User: The target is a TonB C-terminal domain-containing protein from Cytophagales, possibly just one domain of it.

Target sequence: MTFKYFNFPISTFVYTSLVGMMLVSCGGGETSYSLTKKETEKKEDFSDKDTYSTESEADVMAWVKEKPAYIGGKKEMYNFIKNNLIIPEEAKKAKVSGMVFVRFIVEKDGKITNPKIIKGLGHGCEEAAKNVIMSMPDWKPGMQEGKPVRVYHSLPIAFSSK

Starting minibinder, 73 residues: SDPVLRFQGRIVDLFTRFMRDNGVFEPDVEPMSDREMRDFVERFMRENGISLDDGPVIDLLIEYLFYLFYLKQ

Structure prediction before any mutation:
């Protein structure tokens, strides 16, 4: 009944947004638009023109069983972060302390691309976190059925001012 | 901005409170084993109505716990 909506993990909805579901916010409304419902709207198949921007992440896996990994292991990864993170002067003056969480893509060749902030601290910490992640050596890529794939990965980056 | 990233940010905030309420930030806490971390994350997810099939959330929170136990000094 109606209650199944609130037990829904919202993240799953956002990931796949069922095409053709009335919840395509722009298209649907309440309709949704039953008053002008046309069977032959037809050609909402816009073809490939619009796939370019979505396609840059369209084949990125949300999760794989054989996860990408920093070569050398997690201990070496966090030592790299500790030794290479540059605390912004603004963050030092504001005495910022906390974590920035960053999501990025590990490519099929192990390169890191497309860093985005899940949760930040302000004071320039977001860019510092992206910079240290982008300065990492190539990772071991995620694998699916024995083949490297593009996959999202997330890391906490700690900021501590003394 | 991105609704998925905002949702994951809220999850981080909720999990931080959950960890605090369960003593994870207390001094002298023994590091959790891999199984204990997984069980702890899954309990959080169940209590908050998050599907246990949400691999990205599981991985994010496991990484958070690993960081805390590895780098907490």
């Amino acid at each position: 009944m109606t209650f199944k909506y609130f037990n829904f993990p919202i993240s799953t909805f956002v990931y796949t947004s069922l095409v053709g579901m009335m919840l395509v916010s722009c298209g649907g409304g309440e309709t949704s638009y039953s008053l002008t419902k046309k069977e032959t709207e037809k050609k909402e198949d816009f073809s490939d023109k619009d796939t370019y921007s979505t396609e840059s992440e369209a084949d990125v896996m949300a999760w794989v069983k054989e996860k990408p990994a920093y070569i050398g292991g997690k201990k070496e990864m966090y030592n790299f972060i500790k030794n290479n993170l540059i605390i912004p002067e603004e963050a030092k003056k504001a005495k910022v302390s906390g974590m920035v969480f960053v999501r990025f893509i590990v490519e099929k060749d192990g390169k890191i691309t497309n860093p985005k902030i899940i949760k930040g601290l302000g004071h320039g910490c977001e860019e510092a976190a992206k910079n240290v992640i982008m300065s990492m050596p190539d990772w071991k890529p995620g694998m699916q059925e024995g083949k490297p794939v593009r996959v999202y990965h997330s890391l906490p980056i700690a900021f501590s001012s003394k | 901005s991105d609704p998925v990233l905002r949702f994951q940010g809220r999850i981080v905030d909720l999990f931080t409170r959950f960890m605090r309420d369960n003593g994870v930030f207390e001094p002298d806490v023994e590091p959790m084993s891999d199984r204990e971390m997984r069980d702890f994350v899954e309990r959080f997810m169940r209590e908050n109505g998050i599907s246990l099939d949400d691999g990205p959330v599981i991985d994010l929170l496991i990484e958070y716990l690993f960081y805390l136990f590895y780098l907490k000094q």

What site does the binder cover?

Model: Binder helices 1 and 3 lie against target strands carrying Met99, Phe101 and Ile118, and helix 3 also reaches target Trp63 and Tyr78. Target Lys67, Lys74, Arg103, Lys116 and Lys119 add positive charge. Every structure and binding effect here is a computed prediction, with nothing measured.

User: Should binder substitutions leucine 5 to phenylalanine and proline 56 to isoleucine go into affinity maturation?

Model: No; they are predicted to undermine binding, so the start remains the parent sequence. Phe5 adds target Ile117 to leucine's contacts, and Ile56 meets target Ala62 as proline does. These contacts don't explain the decline.

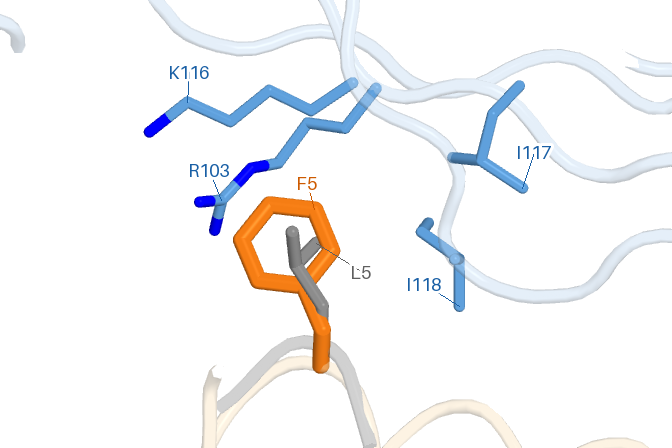
Leucine 5 (gray) to phenylalanine (orange), with target Arg103, Lys116, Ile117 and Ile118 in blue. These views use one predicted model apiece and draw its polar contacts as dashes; some don't hold up in repeat predictions, and the text doesn't count them.

User: Any binding penalty from leucine 60 to phenylalanine with leucine 71 to phenylalanine?

Model: Yes, a large predicted penalty. In helix 3, Phe60 reaches beyond target Phe101 to Ile118 and Ser154, while position 71 trades target Tyr78 for Ala158. The binder shifts, perhaps to accommodate the bulk, but either ring could be responsible.

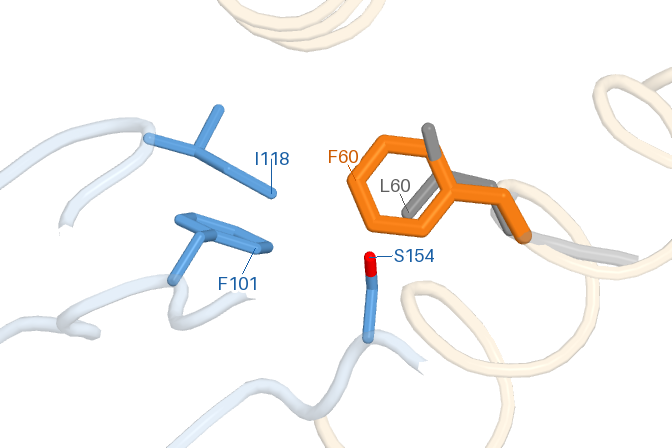
Leucine 60 to phenylalanine, with target Phe101, Ile118 and Ser154.

User: Estimate whether leucine 5 to methionine improves, impairs or maintains binding.

Model: It is expected to improve binding, and this variant becomes the parent sequence. Met5 keeps target Arg103, Lys116 and Ile118 and adds Ile117. Binder Tyr67 gains target Ile157, and binder Tyr70 hydrogen-bonds to target Asn79. The Phe5 variant makes those gains too, so methionine's flexible chain may simply fit better.

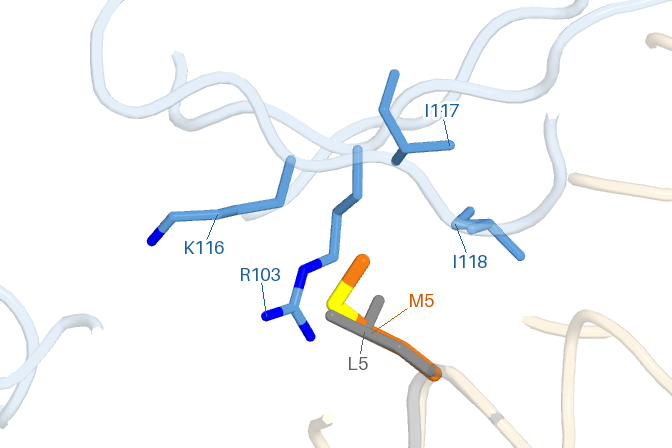
Leucine 5 to methionine, with target Arg103, Lys116, Ile117 and Ile118.

User: Is glutamate 63 to tyrosine favourable for binding?

Model: No, it is modelled as strongly unfavourable. Glu63, in helix 3, forms a salt bridge with target Lys74 and a hydrogen bond with target Tyr78. Tyrosine still lies against that lysine but loses both bonds, and the binder docks differently.

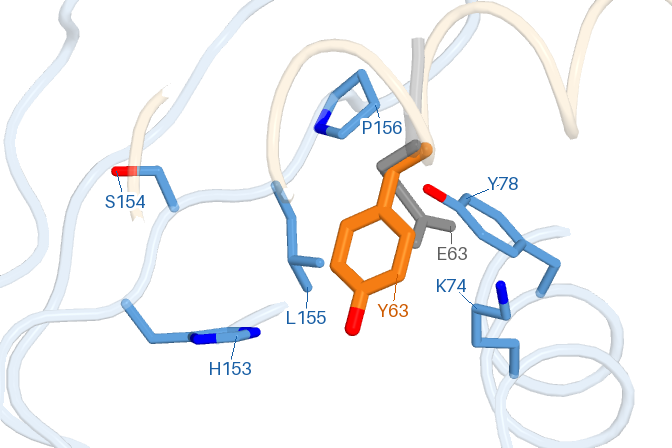
Glutamate 63 to tyrosine, with target Lys74, Tyr78 and His153.

User: Should glycine 49 to aspartate and tyrosine 67 to arginine go forward?

Model: Optional; predicted binding seems unaffected, and the parent sequence stays. Loop position 49 has no lasting target contact either way. Arg67 loses target Ile157 and Ala158 but retains Tyr78, Met99 and Pro156, so its long chain may partly replace the ring.

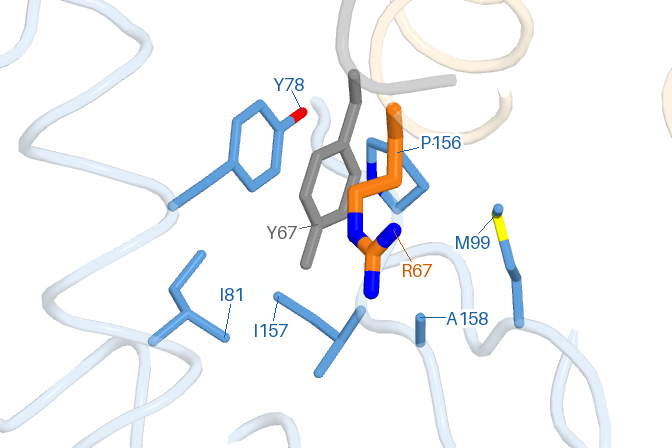
Tyrosine 67 to arginine, with target Tyr78, Met99 and Pro156.

User: Any penalty from glutamate 63 to proline with leucine 71 to aspartate?

Model: Yes, a heavy one in the predictions. Pro63 retains only target Pro156, Asp71 gives up leucine's faint contacts, and the binder sits differently. Losing the salt bridge and putting proline in a helix are both plausible causes, though Asp71 may contribute.

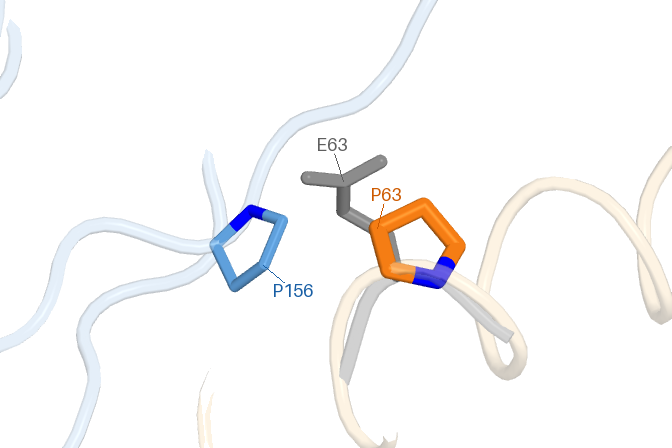
Glutamate 63 to proline, with target Pro156.

User: What is your estimate for phenylalanine 7 to leucine with leucine 14 to valine?

Model: Binding is expected to hold steady, and neither substitution is kept. In helix 1, position 7 exchanges a glancing contact with target Val19 for packing against Tyr15. Position 14 has no consistent partner before or after.

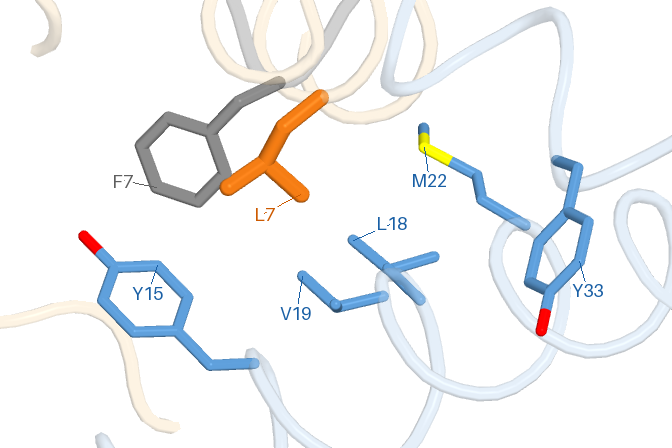
Phenylalanine 7 to leucine, with target Tyr15 and Val19.

User: Is leucine 60 to glutamate with tyrosine 67 to arginine favourable?

Model: No, it is predicted to be very unfavourable. The binder cannot be placed reliably, so its new contacts are unknown. Since Arg67 is tolerated in another variant, the likelier cause is a charge where Leu60 meets the nonpolar ring of target Phe101.

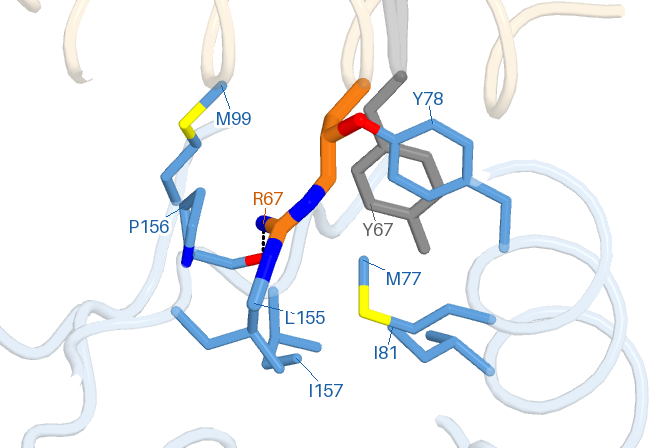
Tyrosine 67 to arginine, with target Tyr78, Met99 and Pro156.

User: Should methionine 5 to glutamine and tyrosine 70 to phenylalanine go forward?

Model: No; they seem to undermine modelled binding. Gln5 hydrogen-bonds to the backbone of target Ile117 but leaves Arg103, Lys116 and Ile118. Phe70 lacks the hydroxyl that bonds to target Asn79. Either loss could matter.

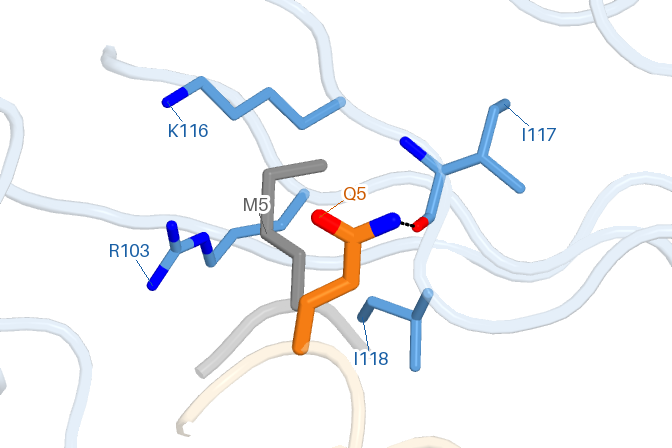
Methionine 5 to glutamine, with target Arg103, Lys116, Ile117 and Ile118.

User: Any penalty from proline 56 to methionine with glutamate 63 to tryptophan?

Model: Yes, a large computed one. Met56 moves from target Trp63 to Ala62 and Tyr152, and binder Asp59 loses its hydrogen bond to that tryptophan. Binder Trp63 adds target Met77 but forfeits glutamate's polar bonds, suggesting that packing is a poor replacement for them.

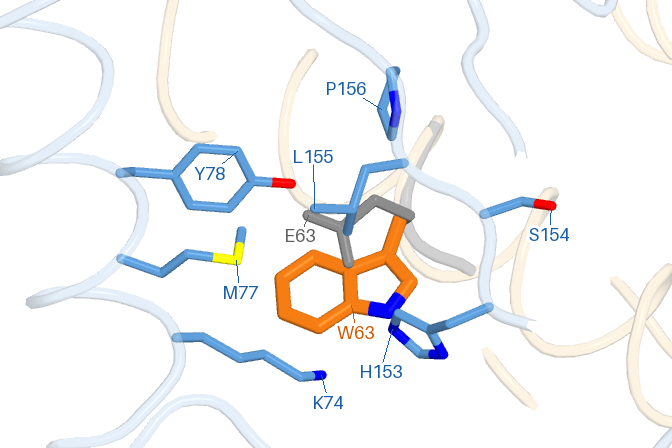
Glutamate 63 to tryptophan, with target Lys74, Met77 and Tyr78.

User: Does proline 56 to alanine improve, impair or maintain binding?

Model: It likely maintains predicted binding, and the parent sequence stands. Both residues rest against target Trp63, so proline's ring seems dispensable.

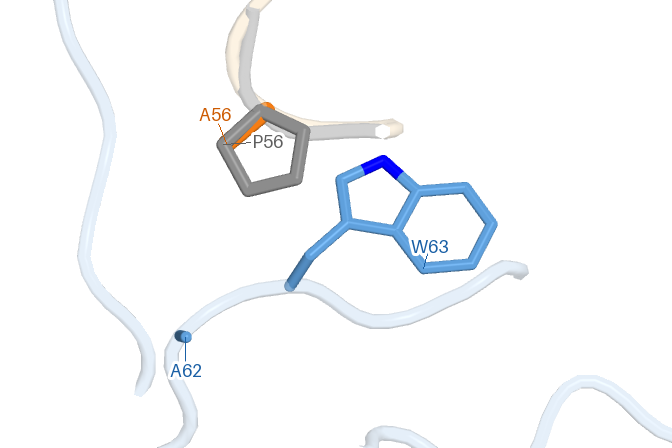
Proline 56 to alanine, with target Ala62 and Trp63.

User: Is glutamine 8 to phenylalanine with glycine 55 to histidine favourable?

Model: Yes, it is predicted to be favourable, and both join the parent sequence. Phe8 packs against target Ile118 and His55 against target Trp63, which the old residues only graze. The rings plausibly fill spare space, though neither can be credited alone. Meanwhile, binder Asp2 switches its salt bridge from target Arg103 to Lys116, and binder Leu60 leaves target Phe101.

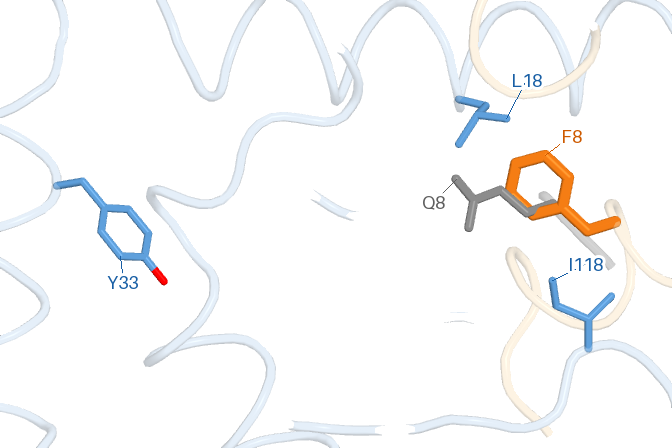
Glutamine 8 to phenylalanine, with target Leu18, Tyr33 and Ile118.

User: Should aspartate 54 to isoleucine and tyrosine 67 to leucine go forward?

Model: Optional; computed binding is about the same, and they are left out. Loop residue Ile54 picks up target Tyr15, while the shorter Leu67 loses target Ile157 and Ala158. Gains and losses may cancel.

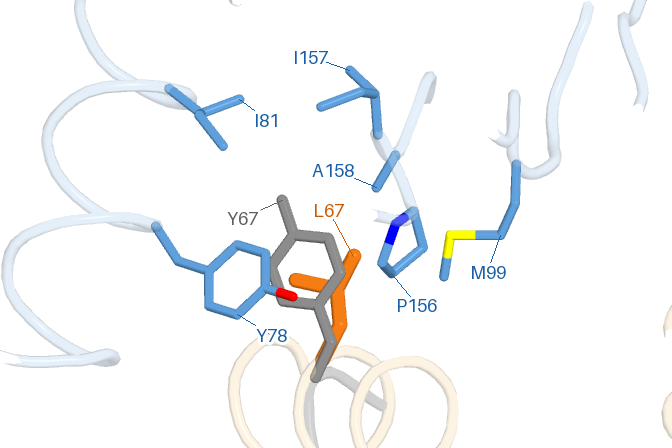
Tyrosine 67 to leucine, with target Tyr78, Met99, Ile157 and Ala158.

User: Any penalty from leucine 14 to phenylalanine with aspartate 54 to asparagine?

Model: Yes, a severe predicted penalty. Phe14 gains target Phe13, position 54 still has no regular partner, and binder Asp2 loses its salt bridge. These modest changes don't account for so large a drop.

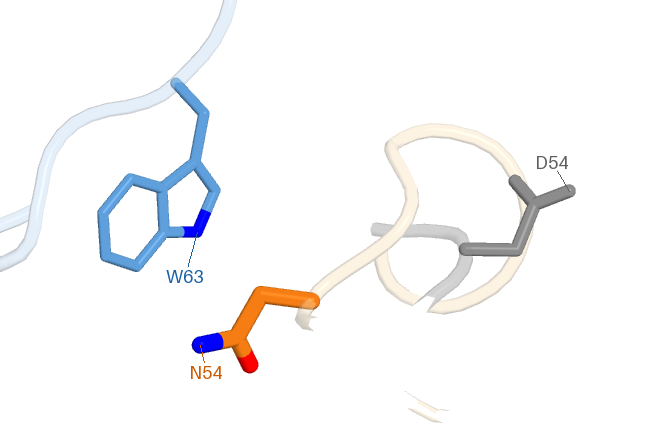
Aspartate 54 to asparagine, with target Trp63.

User: Estimate the effect of phenylalanine 8 to valine with phenylalanine 66 to tyrosine.

Model: Modelled binding is likely maintained, leaving the parent sequence in place. Val8 still touches target Ile118, and Tyr66 keeps target Lys74 and Tyr78. A smaller hydrophobic residue may suffice at position 8.

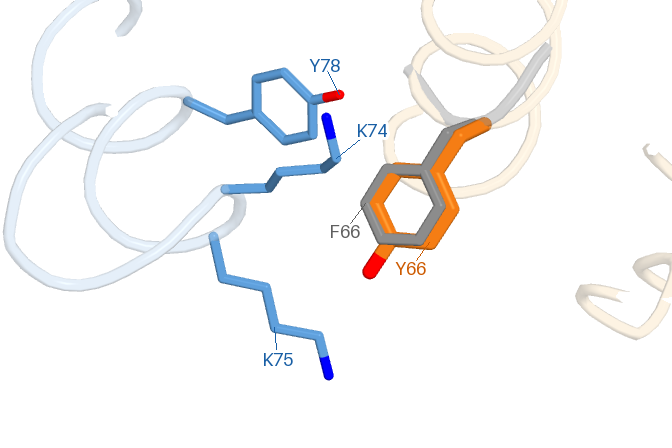
Phenylalanine 66 to tyrosine, with target Lys74, Lys75 and Tyr78.

User: Is isoleucine 11 to valine a favourable change?

Model: It is predicted to be neutral and isn't retained. Neither side chain steadily engages the target. Binder Asp2 loses its bridge to target Lys116 here too, suggesting that this bridge matters little.

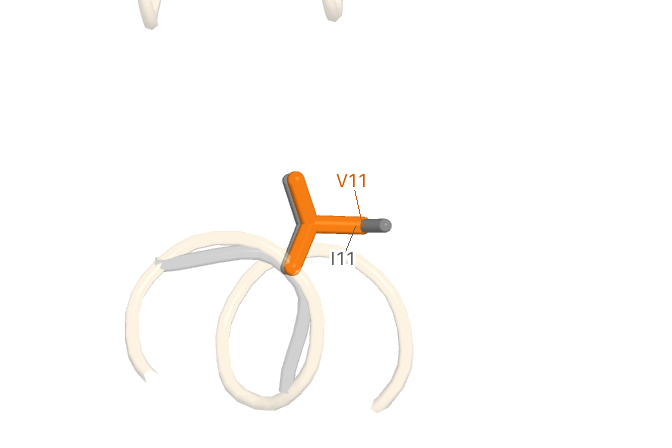
Isoleucine 11 to valine, with no target residue near enough to show.

User: Should histidine 55 to phenylalanine and valine 57 to isoleucine go into maturation?

Model: No; they are expected to weaken binding. Phe55 meets target Trp63 as histidine does, and position 57 makes no persistent contact either way. Histidine's polarity might matter, but the contacts leave the cause open.

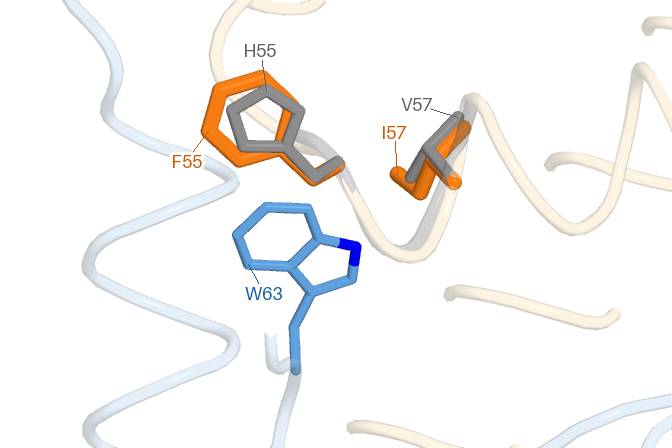
Histidine 55 to phenylalanine and valine 57 to isoleucine, with target Trp63.

User: Any penalty from phenylalanine 66 to glutamine with leucine 68 to tyrosine?

Model: None; it's a predicted bonus, and both enter the parent sequence. Gln66 replaces packing against target Lys74 and Tyr78 with a hydrogen bond to that lysine. Tyr68 only brushes target Met99, where leucine sits snugly. Binder Glu63 leaves target Leu155 and Pro156 and bonds to His153. Polar partners may suit this patch, though the substitutions' effects can't be separated.

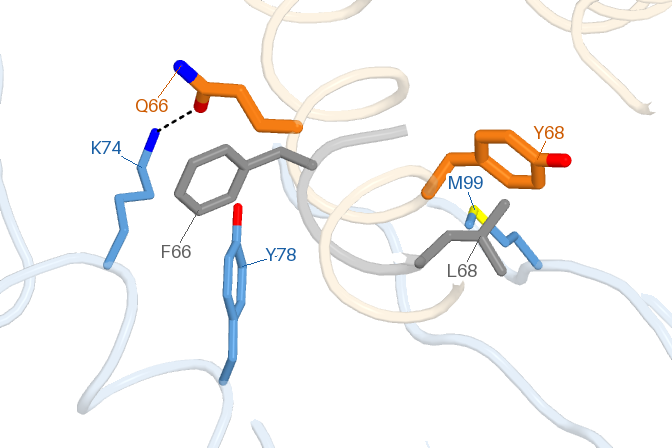
Phenylalanine 66 to glutamine and leucine 68 to tyrosine, with target Lys74, Tyr78 and Met99.

User: Does aspartate 2 to tyrosine with methionine 5 to glutamate improve, impair or maintain binding?

Model: It is expected to maintain binding, and neither is adopted. Tyr2 loses aspartate's slight contact with target Lys116. Glu5 keeps target Arg103 and Ile118, adds Lys116 and Ile117, and forms a salt bridge with the arginine, which may offset losing methionine.

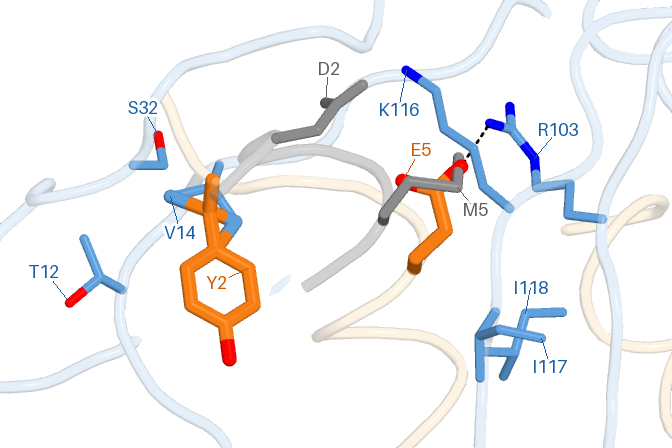
Methionine 5 to glutamate and aspartate 2 to tyrosine, with target Arg103, Lys116 and Ile118.

User: Which variant is best overall?

Model: The one combining Met5, Phe8, His55, Gln66 and Tyr68. Its predicted binding is far better than the start's, and its interface is modelled with confidence.

Its sequence: SDPVMRFFGRIVDLFTRFMRDNGVFEPDVEPMSDREMRDFVERFMRENGISLDDHPVIDLLIEYLQYYFYLKQ

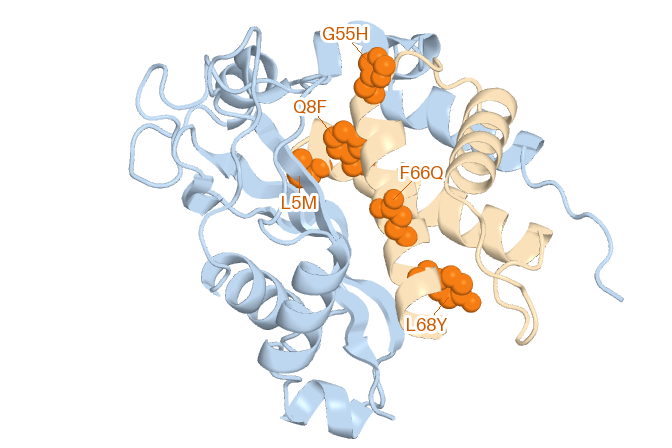
The whole complex, with the target pale blue, the binder pale orange and the substituted side chains as orange spheres.

User: What does this target want from a binder?

Model: The predictions favour hydrophobic packing supported by polar partners for the target's lysines. On helix 1, that means a long, flexible residue at 5 against target Arg103 and Ile118, and a hydrophobic one at 8. On helix 3, it means histidine at 55 beside target Trp63, leucine at 60 on target Phe101, and glutamate at 63 with glutamine at 66 facing target Lys74. Position 67 needs to cover target Tyr78 and Met99, which tyrosine, leucine and arginine all do.

The best variant also pairs binder Asp13, Asp59 and Tyr70 with target Lys119, Lys67 and Asn79, respectively, and lays binder Val12 and Tyr64 on target Phe101, though no variant isolates their contributions.

Above all, the predictions argue against replacing binder Glu63 or putting bulk or charge at position 60. Every such variant fares far worse, although most carry a second substitution.